# A minibinder for a flavin reductase-like protein

The target is a flavin reductase-like domain-containing protein from a Candidatus Melainabacteria bacterium. The sequence used here may represent a single domain of it.

Target sequence: MNQTGETAVTTETAQKEGLGKALGRIASGVFLVSFTKDGKKDGMLSTFVMQGGFDAPVVVVAVNNKRPLLDVLKPGDTFVVNVMSKANMDVYKSFAKPFQEGMDRYEGIALKDGTEHPVLANGVSYITCKVMSYAPATDHQLLIAEAIDGEQLTEEEPMIHLRKNGFGY

The starting design is a helical minibinder of 78 residues: MSDVDEEERFFQMMSLVLIAVEKFVKQKKLRSREEIREYLEELVEEYGIEPFSDEEMEQMIEDAKEELEEELEEEKNQ

Modelled complex:
Amino acid sequence: MNQTGETAVTTETAQKEGLGKALGRIASGVFLVSFTKDGKKDGMLSTFVMQGGFDAPVVVVAVNNKRPLLDVLKPGDTFVVNVMSKANMDVYKSFAKPFQEGMDRYEGIALKDGTEHPVLANGVSYITCKVMSYAPATDHQLLIAEAIDGEQLTEEEPMIHLRKNGFGY
Amino acid sequence: MSDVDEEERFFQMMSLVLIAVEKFVKQKKLRSREEIREYLEELVEEYGIEPFSDEEMEQMIEDAKEELEEELEEEKNQ
């Protein structure tokens, strides 16, 4: 039973805590979003990848509004989503480093030969995507892309990410 | 101070936490939280990443240890 004028604030706090816990149960994978810009290989780690359709097959990537990727990938451009497993620790190690001019984040990482964009040779799978559009979702942009090619490369289990509080990554 | 993207910093920290916890899983050693935290701090210094708060880092370690416990139970049942 509500008992004071502060009850409304307490109720709102309890609802927000409950919502954060509920959102945190939405499981995701861990992915490397990779692309080549001006002849240079680039990429970012992401957990906000989902399938969004079948006909055509569609992938949706929620991208933080601050990410430089938003200035690079435009409708019609292509990129790759690499599904990662625990066997891809070299990728984690490289992407943990702060950016330094001249660095090659892919140095020492096994890549599939003959691809326009980086593809992890030992990831679980990869999906080549073509940007269709962006839709705003408050502090993120939803990158909507057609899945135009792909292959499962290993039988490793995809890495799963779960949050205790869904108001953060 | 660099205006580093919150998402990028999160993934950098997550990667270092996974490296630290995996070290003990691969060695099949259950270590105190303090030992894992010390190694994580060494990695954070080595990689030059702005760390999260103490509370956030402790929570990330606890979450990773829960995954370790789950993995050990799955291996035992296989």
């Amino acid at each position: 039973m509500n008992q004071t004028g502060e009850t409304a604030v307490t109720t709102e706090t309890a609802q927000k805590e409950g919502l954060g816990k509920a959102l945190g149960r939405i499981a995701s994978g861990v992915f490397l979003v990779s692309f080549t810009k001006d002849g240079k290989k680039d990429g970012m780690l992401s957990t906000f990848v989902m399938q969004g359709g079948f006909d055509a097959p569609v992938v949706v990537v929620a991208v933080n509004n601050k990410r430089p990727l938003l200035d690079v990938l435009k409708p019609g451009d292509t990129f790759v989503v690499n599904v990662m497993s625990k066997a891809n620790m070299d990728v984690y190690k490289s992407f943990a480093k702060p950016f330094q001019e001249g660095m090659d984040r892919y140095e020492g990482i096994a890549l599939k030969d003959g691809t326009e964009h980086p593809v992890l040779a030992n990831g679980v799978s990869y999906i080549t995507c073509k940007v269709m559009s962006y839709a705003p979702a408050t502090d993120h942009q939803l990158l909507i892309a057609e899945a135009i090619d792909g292959e499962q490369l290993t039988e490793e289990e995809p890495m799963i990410h779960l949050r205790k509080n869904g108001f953060g990554y | 101070m660099s205006d580093v993207d919150e998402e990028e910093r999160f993934f950098q920290m997550m990667s270092l936490v996974l490296i630290a916890v995996e070290k003990f899983v691969k060695q099949k050693k259950l270590r105190s939280r303090e030992e894992i935290r010390e190694y994580l701090e060494e990695l954070v210094e080595e990689y030059g990443i702005e760390p999260f708060s103490d509370e956030e880092m402790e929570q990330m370690i606890e979450d990773a240890k829960e995954e370790l416990e789950e993995e050990l139970e799955e291996e035992k049942n296989q």

The site on the target combines a helical stretch bearing Met89, Tyr92, Lys93 and Ala96, strand residues such as Leu45 and Asn64, and loops carrying Arg67, Lys86, His161 and Tyr169. All structures here are computed, and every statement about binding is a prediction drawn from a modeled interface, not a measurement. Each variant is made from the best design so far and compared with it.

## 1. Histidine in place of Phe10

On a first computational look, histidine in place of the binder's Phe10 seems to help binding greatly. In the first helix, phenylalanine rests against the target's His161 and Tyr169. Histidine gives up His161 but stays against Tyr169 and forms a hydrogen bond to its backbone, which a phenyl ring cannot do.

That polar partnership is a plausible source of the gain, although other contacts also change, including a new hydrogen bond from binder Gln12 to the backbone of target Ala96. The mutation is carried forward.

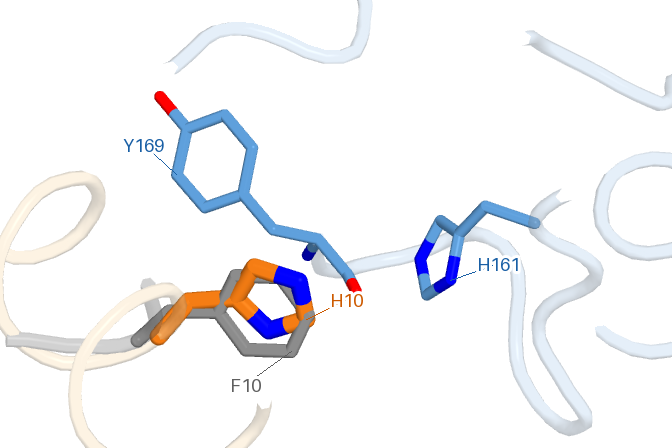
Histidine (orange, the new side chain) in place of Phe10 (gray, the old), with target His161 and Tyr169 in blue. Here and below, any dashes link polar atoms that lie close in one sampled model; the discussion ignores those that don't recur across predictions.

## 2. Phenylalanine in place of Gln12

Phenylalanine in place of the binder's Gln12 is flagged in the modeling as a possible affinity loss. The glutamine, in the first helix, touches target Ala96 and hydrogen-bonds to its backbone. The ring spreads across target Ala96, Lys97 and Pro98 but cannot make that bond, and the wider contact apparently does not compensate. Gln12 stays.

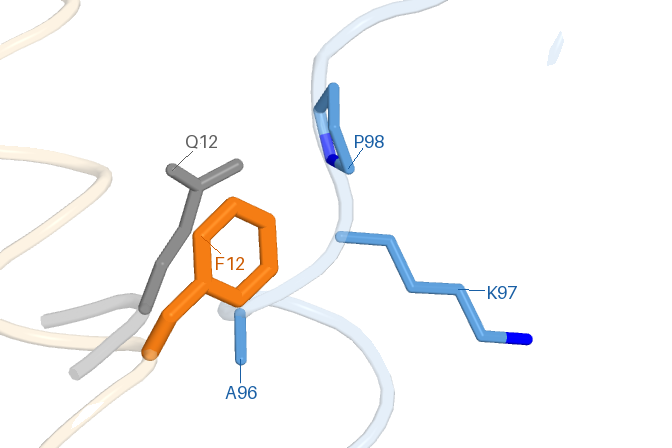
Phenylalanine in place of Gln12, with target Ala96, Lys97 and Pro98.

## 3. Tyrosine in place of Ser15

For tyrosine in place of the binder's Ser15, the computed result is much weaker binding. The small serine lies in the first helix against target Tyr92, and tyrosine reaches target Met89 and Lys93 as well. Meanwhile, binder Ile19, Glu22 and Tyr47 lose their respective contacts with target Lys93, Met89 and Ala96. The large ring probably crowds out its neighbors, and serine is retained.

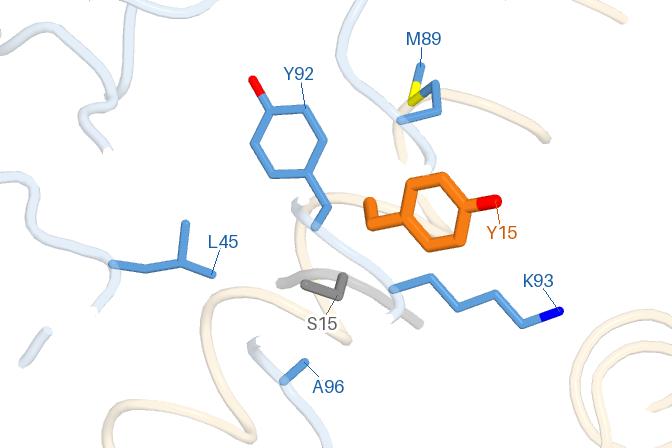
Tyrosine in place of Ser15, with target Leu45, Met89, Tyr92, Lys93 and Ala96.

## 4. Alanine in place of Tyr47

Modeling suggests that, with alanine in place of its Tyr47, the binder retains about the same affinity. This second-helix tyrosine lies along target Lys93, Ala96 and Lys97, whereas alanine only grazes Lys97 and Pro98. Binder Ile49 picks up contact with target Ala96, which may offset the missing ring, while binder Glu67 loses its salt bridge to target Lys86. The mutation is not adopted.

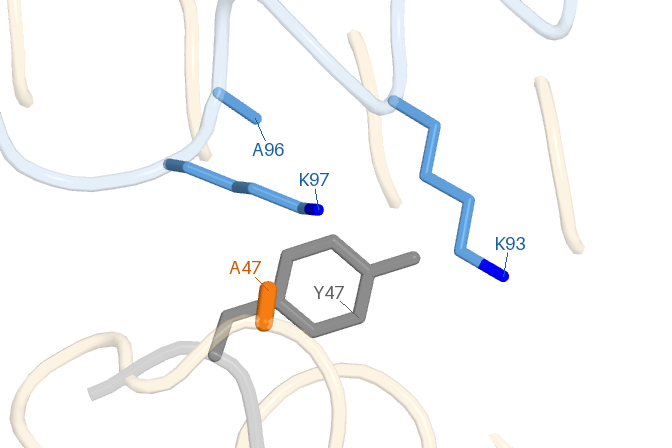
Alanine in place of Tyr47, with target Lys93, Ala96 and Lys97.

## 5. Tyrosine in place of His10

When it comes to tyrosine in place of the binder's His10, predicted binding gets far worse. Histidine sits against target Tyr169 and bonds to its backbone, but the variant cannot be placed reliably on the target, so its contacts are unknown. Tyrosine can also form hydrogen bonds, though its hydroxyl may lie too far out on a rigid ring to serve here. His10 stays.

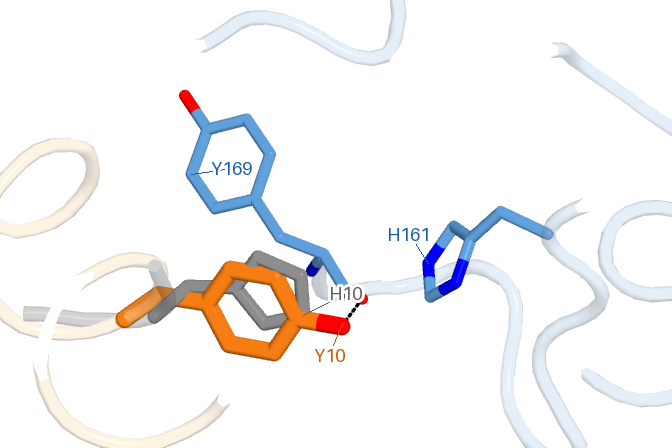
Tyrosine in place of His10, with target His161 and Tyr169.

## 6. Proline in place of Glu67

At first pass, proline in place of the binder's Glu67 seems neutral for predicted binding. The glutamate, in the third helix, forms a salt bridge with target Lys86, and proline makes no lasting contact with the target. This charge pair appears dispensable, as salt bridges exposed to water often are. The best design so far is unchanged.

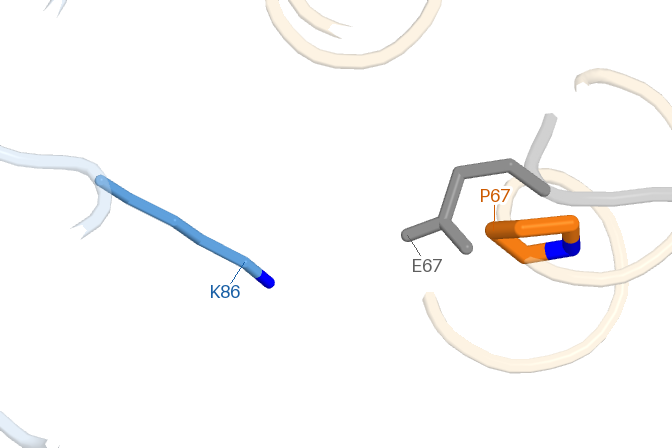
Proline in place of Glu67, with target Lys86.

## 7. Asparagine in place of Tyr47

Asparagine in place of the binder's Tyr47 registers as possibly making no difference to modeled affinity. The smaller side chain keeps target Lys93 and Lys97 but lets go of Ala96. As with alanine, binder Ile49 takes over that contact and the bridge from binder Glu67 to target Lys86 disappears. Both variants suggest that position 47 does not need an aromatic ring, but neither displaces the tyrosine.

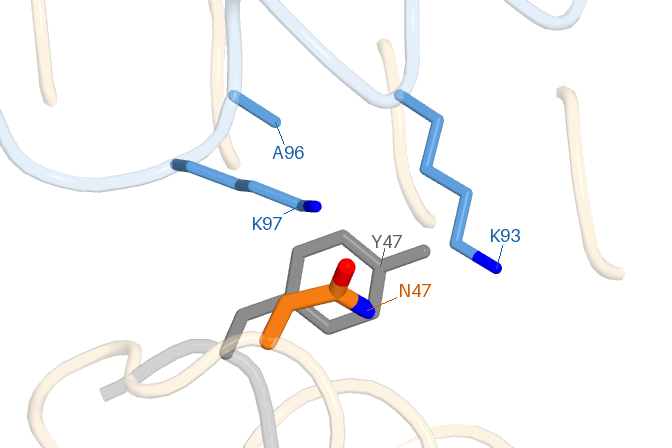
Asparagine in place of Tyr47, with target Lys93, Ala96 and Lys97.

## 8. Proline in place of Glu22

Computed binding is essentially unaltered by proline in place of the binder's Glu22. The first-helix glutamate leans on target Met89, which proline hardly reaches, and binder Tyr47 also parts from target Ala96. Neither contact seems to contribute much in this design. The proline is not carried forward.

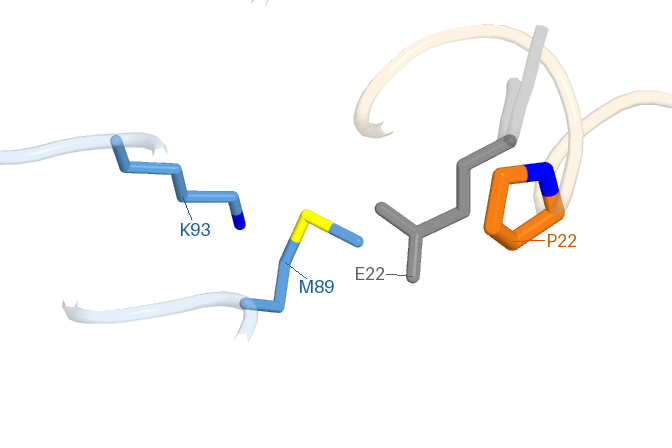
Proline in place of Glu22, with target Met89 and Lys93.

## 9. Proline in place of Leu18

With proline in place of its Leu18, modeling suggests that the binder loses a great deal of affinity. Leucine fits against a hydrophobic patch formed by target Met89, Tyr92 and Met159, and proline merely brushes these residues. Nearby, binder Met14 trades target Val30 for Thr47.

Proline also lacks the backbone amide hydrogen that a helix uses, so the loss may reflect poorer packing, a distorted first helix, or both. Leu18 stays.

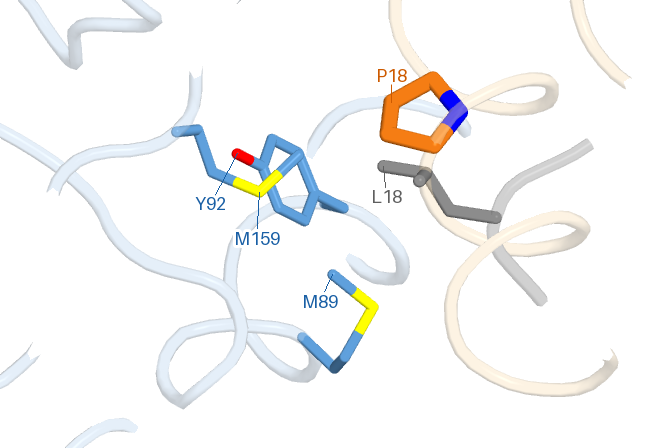
Proline in place of Leu18, with target Met89, Tyr92 and Met159.

## 10. Glutamate in place of His10

A quick reading of the prediction for glutamate in place of the binder's His10 is that binding seems about the same. Like histidine, glutamate lies against target Tyr169 and hydrogen-bonds to its backbone. Given the poorer showing of phenylalanine and tyrosine, a suitably placed polar group appears to matter more here than a ring. Histidine remains in the best design so far.

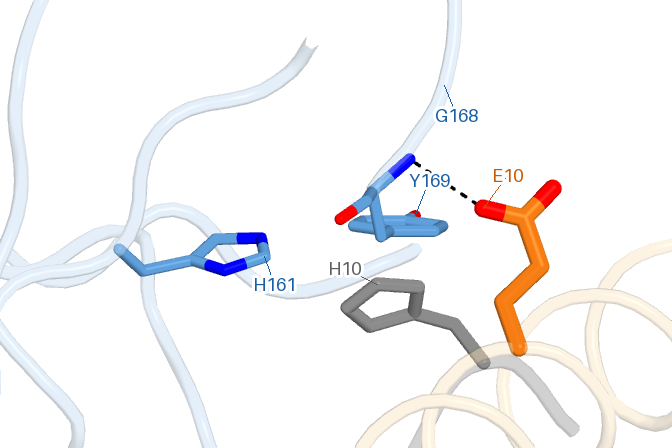
Glutamate in place of His10, with target His161, Gly168 and Tyr169.

## 11. Tryptophan in place of Glu6

The prediction flags tryptophan in place of the binder's Glu6 as possibly neutral for affinity. At the start of the first helix, glutamate only skims target Tyr169. Tryptophan settles against target Gly168, and binder Val4 gains contact with target Arg67. These additions may be too peripheral to matter, and Glu6 is kept.

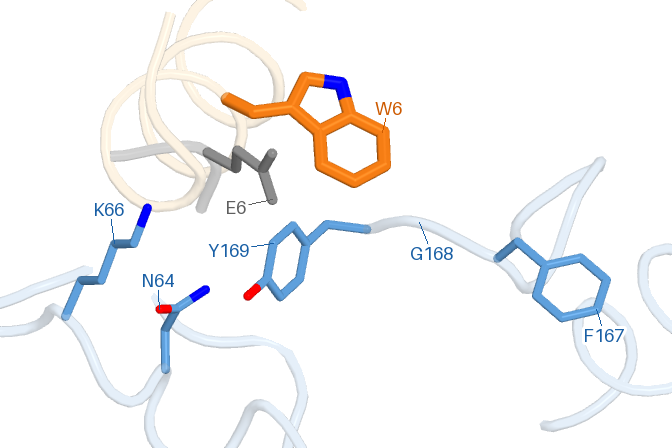
Tryptophan in place of Glu6, with target Asn64, Lys66, Phe167, Gly168 and Tyr169.

## 12. Lysine in place of Glu7 and tyrosine in place of Met14

For lysine in place of Glu7 together with tyrosine in place of Met14, both in the binder's first helix, computed binding is weaker. The charge reversal exchanges a salt bridge to target Arg67 for one to target Asp139, while contact with target Tyr169 persists. Tyrosine keeps the methionine's contact with target His161 but loses Val30.

The binder also shifts on the target. Among other changes, its Ser15 gains a hydrogen bond to target Tyr92, its His10 no longer rests on target Tyr169, and its Gln12 loses the bond to target Ala96. Either mutation or both could be responsible, and neither is kept.

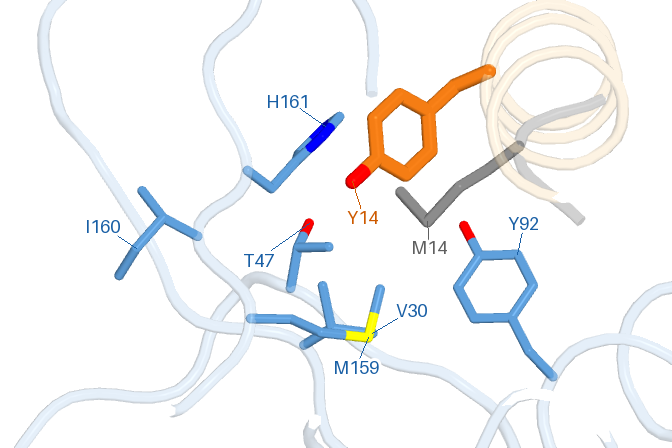
Tyrosine in place of Met14, with target Val30, Thr47, Tyr92, Met159, Ile160 and His161.

## 13. Methionine in place of Phe11

The computation gives tighter binding for methionine in place of the binder's Phe11. From the first helix, phenylalanine covers target Leu45, Ser46 and Thr47. Methionine keeps Leu45 and Thr47, and binder Glu7 now touches target Asn64 and hydrogen-bonds to its backbone. A flexible hydrophobic chain may let the helix seat itself better than a rigid ring does. The mutation joins His10 in the best design so far.

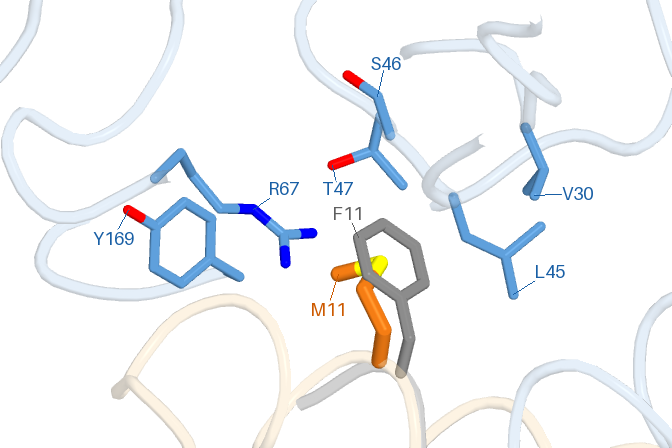
Methionine in place of Phe11, with target Val30, Leu45, Ser46, Thr47, Arg67 and Tyr169.

## 14. Lysine in place of Glu8 and glutamate in place of Ser15

Modeling suggests that, with lysine in place of its Glu8 and glutamate in place of its Ser15, the binder suffers a large loss of affinity. In the first helix, Glu8 makes only glancing contact with target Arg67 and Arg105, while binder Ser15 sits against target Tyr92.

The variant yields no trustworthy bound arrangement, so new contacts cannot explain the result. Lysine may be repelled by the arginines, and glutamate may be too large for position 15, but the effects cannot be separated. Both mutations are dropped.

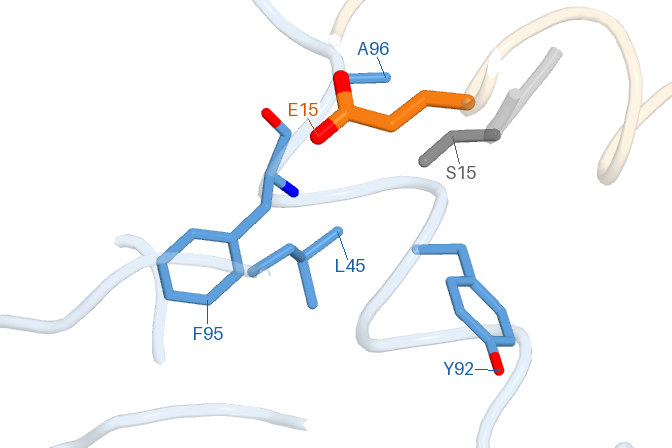
Glutamate in place of Ser15, with target Leu45, Tyr92, Phe95 and Ala96.

## 15. Aspartate in place of Glu22 and asparagine in place of Ile49

As for aspartate in place of the binder's Glu22 combined with asparagine in place of its Ile49, predicted binding gets better. Aspartate preserves the contact with target Met89. Asparagine, in the loop after the second helix, touches target Pro98 as isoleucine does and adds a hydrogen bond to the backbone of target Ala96, while binder Gln12 loses its own bond there.

Binder Ser15 and Leu16 also close in on target Ala96, and binder Glu8 forms a salt bridge with target Arg105. A snugger fit around Ala96 may explain the gain, though neither mutation can be credited alone. Both are carried forward.

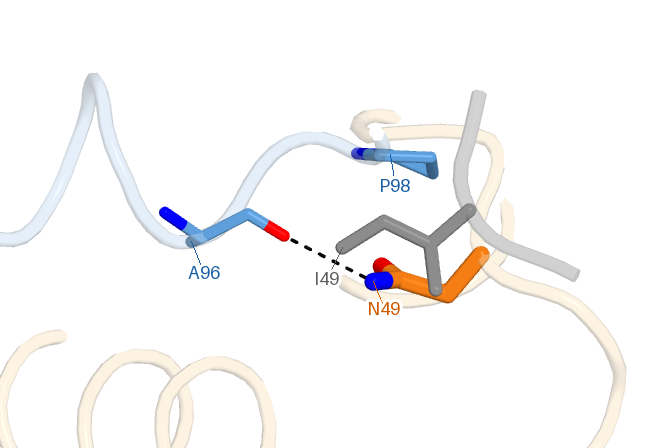
Asparagine in place of Ile49, with target Ala96 and Pro98.

## 16. Aspartate in place of Glu7

On a first look at the model, aspartate in place of the binder's Glu7 seems to hurt binding. Both acids touch target Asn64, Arg67 and Tyr169 and form a salt bridge with Arg67. Aspartate, shorter by one methylene group, lacks the hydrogen bond to the backbone of Asn64, which suggests that reach matters as well as charge. Glu7 stays.

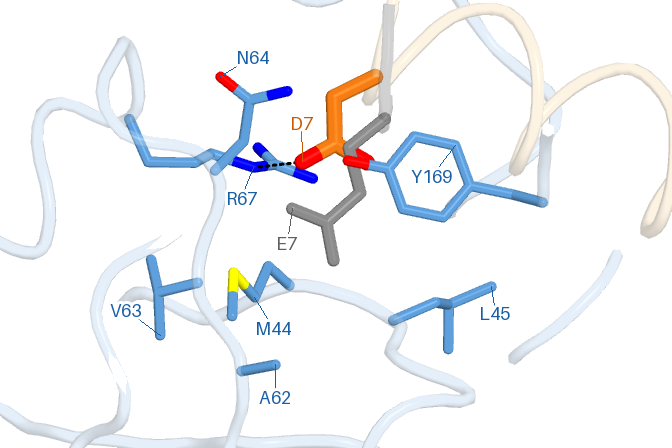
Aspartate in place of Glu7, with target residues including Asn64, Arg67 and Tyr169.

## The resulting design

The best design overall is variant 15, which differs from the start by carrying His10, Met11, Asp22 and Asn49. It is predicted to bind far better than the starting design, and its interface is modeled with confidence.

Final sequence: MSDVDEEERHMQMMSLVLIAVDKFVKQKKLRSREEIREYLEELVEEYGNEPFSDEEMEQMIEDAKEELEEELEEEKNQ

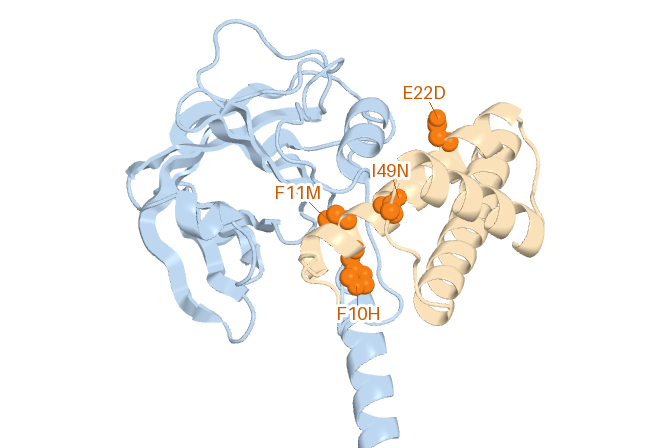
The whole final complex, with the target in pale blue, the binder in pale orange and the side chains that differ from the start as orange spheres.

## What this target wants from a binder

The predictions favor an interface carried mainly by the binder's first helix. At position 7 they favor glutamate, which pairs with target Arg67 and can reach the backbone of target Asn64. At position 10 they favor histidine or glutamate beside target Tyr169, although the backbone hydrogen bond seen earlier is not evident in the final model. Hydrophobic contact comes from a flexible methionine at 11 against target Leu45 and Thr47, and from leucine at 18 against target Tyr92 and Met159.

Around target Tyr92 and Ala96, the predictions favor a small serine at binder position 15, glutamine over phenylalanine at 12, and a hydrogen-bonding asparagine at 49, tested only alongside aspartate at 22. Binder positions 6, 22, 47 and 67 tolerate the mutations tried.

The predictions argue against phenylalanine or tyrosine at binder position 10, bulk at 15, proline at 18 and a shorter acid at 7. They also disfavor lysine at 7 with tyrosine at 14, and lysine at 8 with glutamate at 15, each judged only as a pair.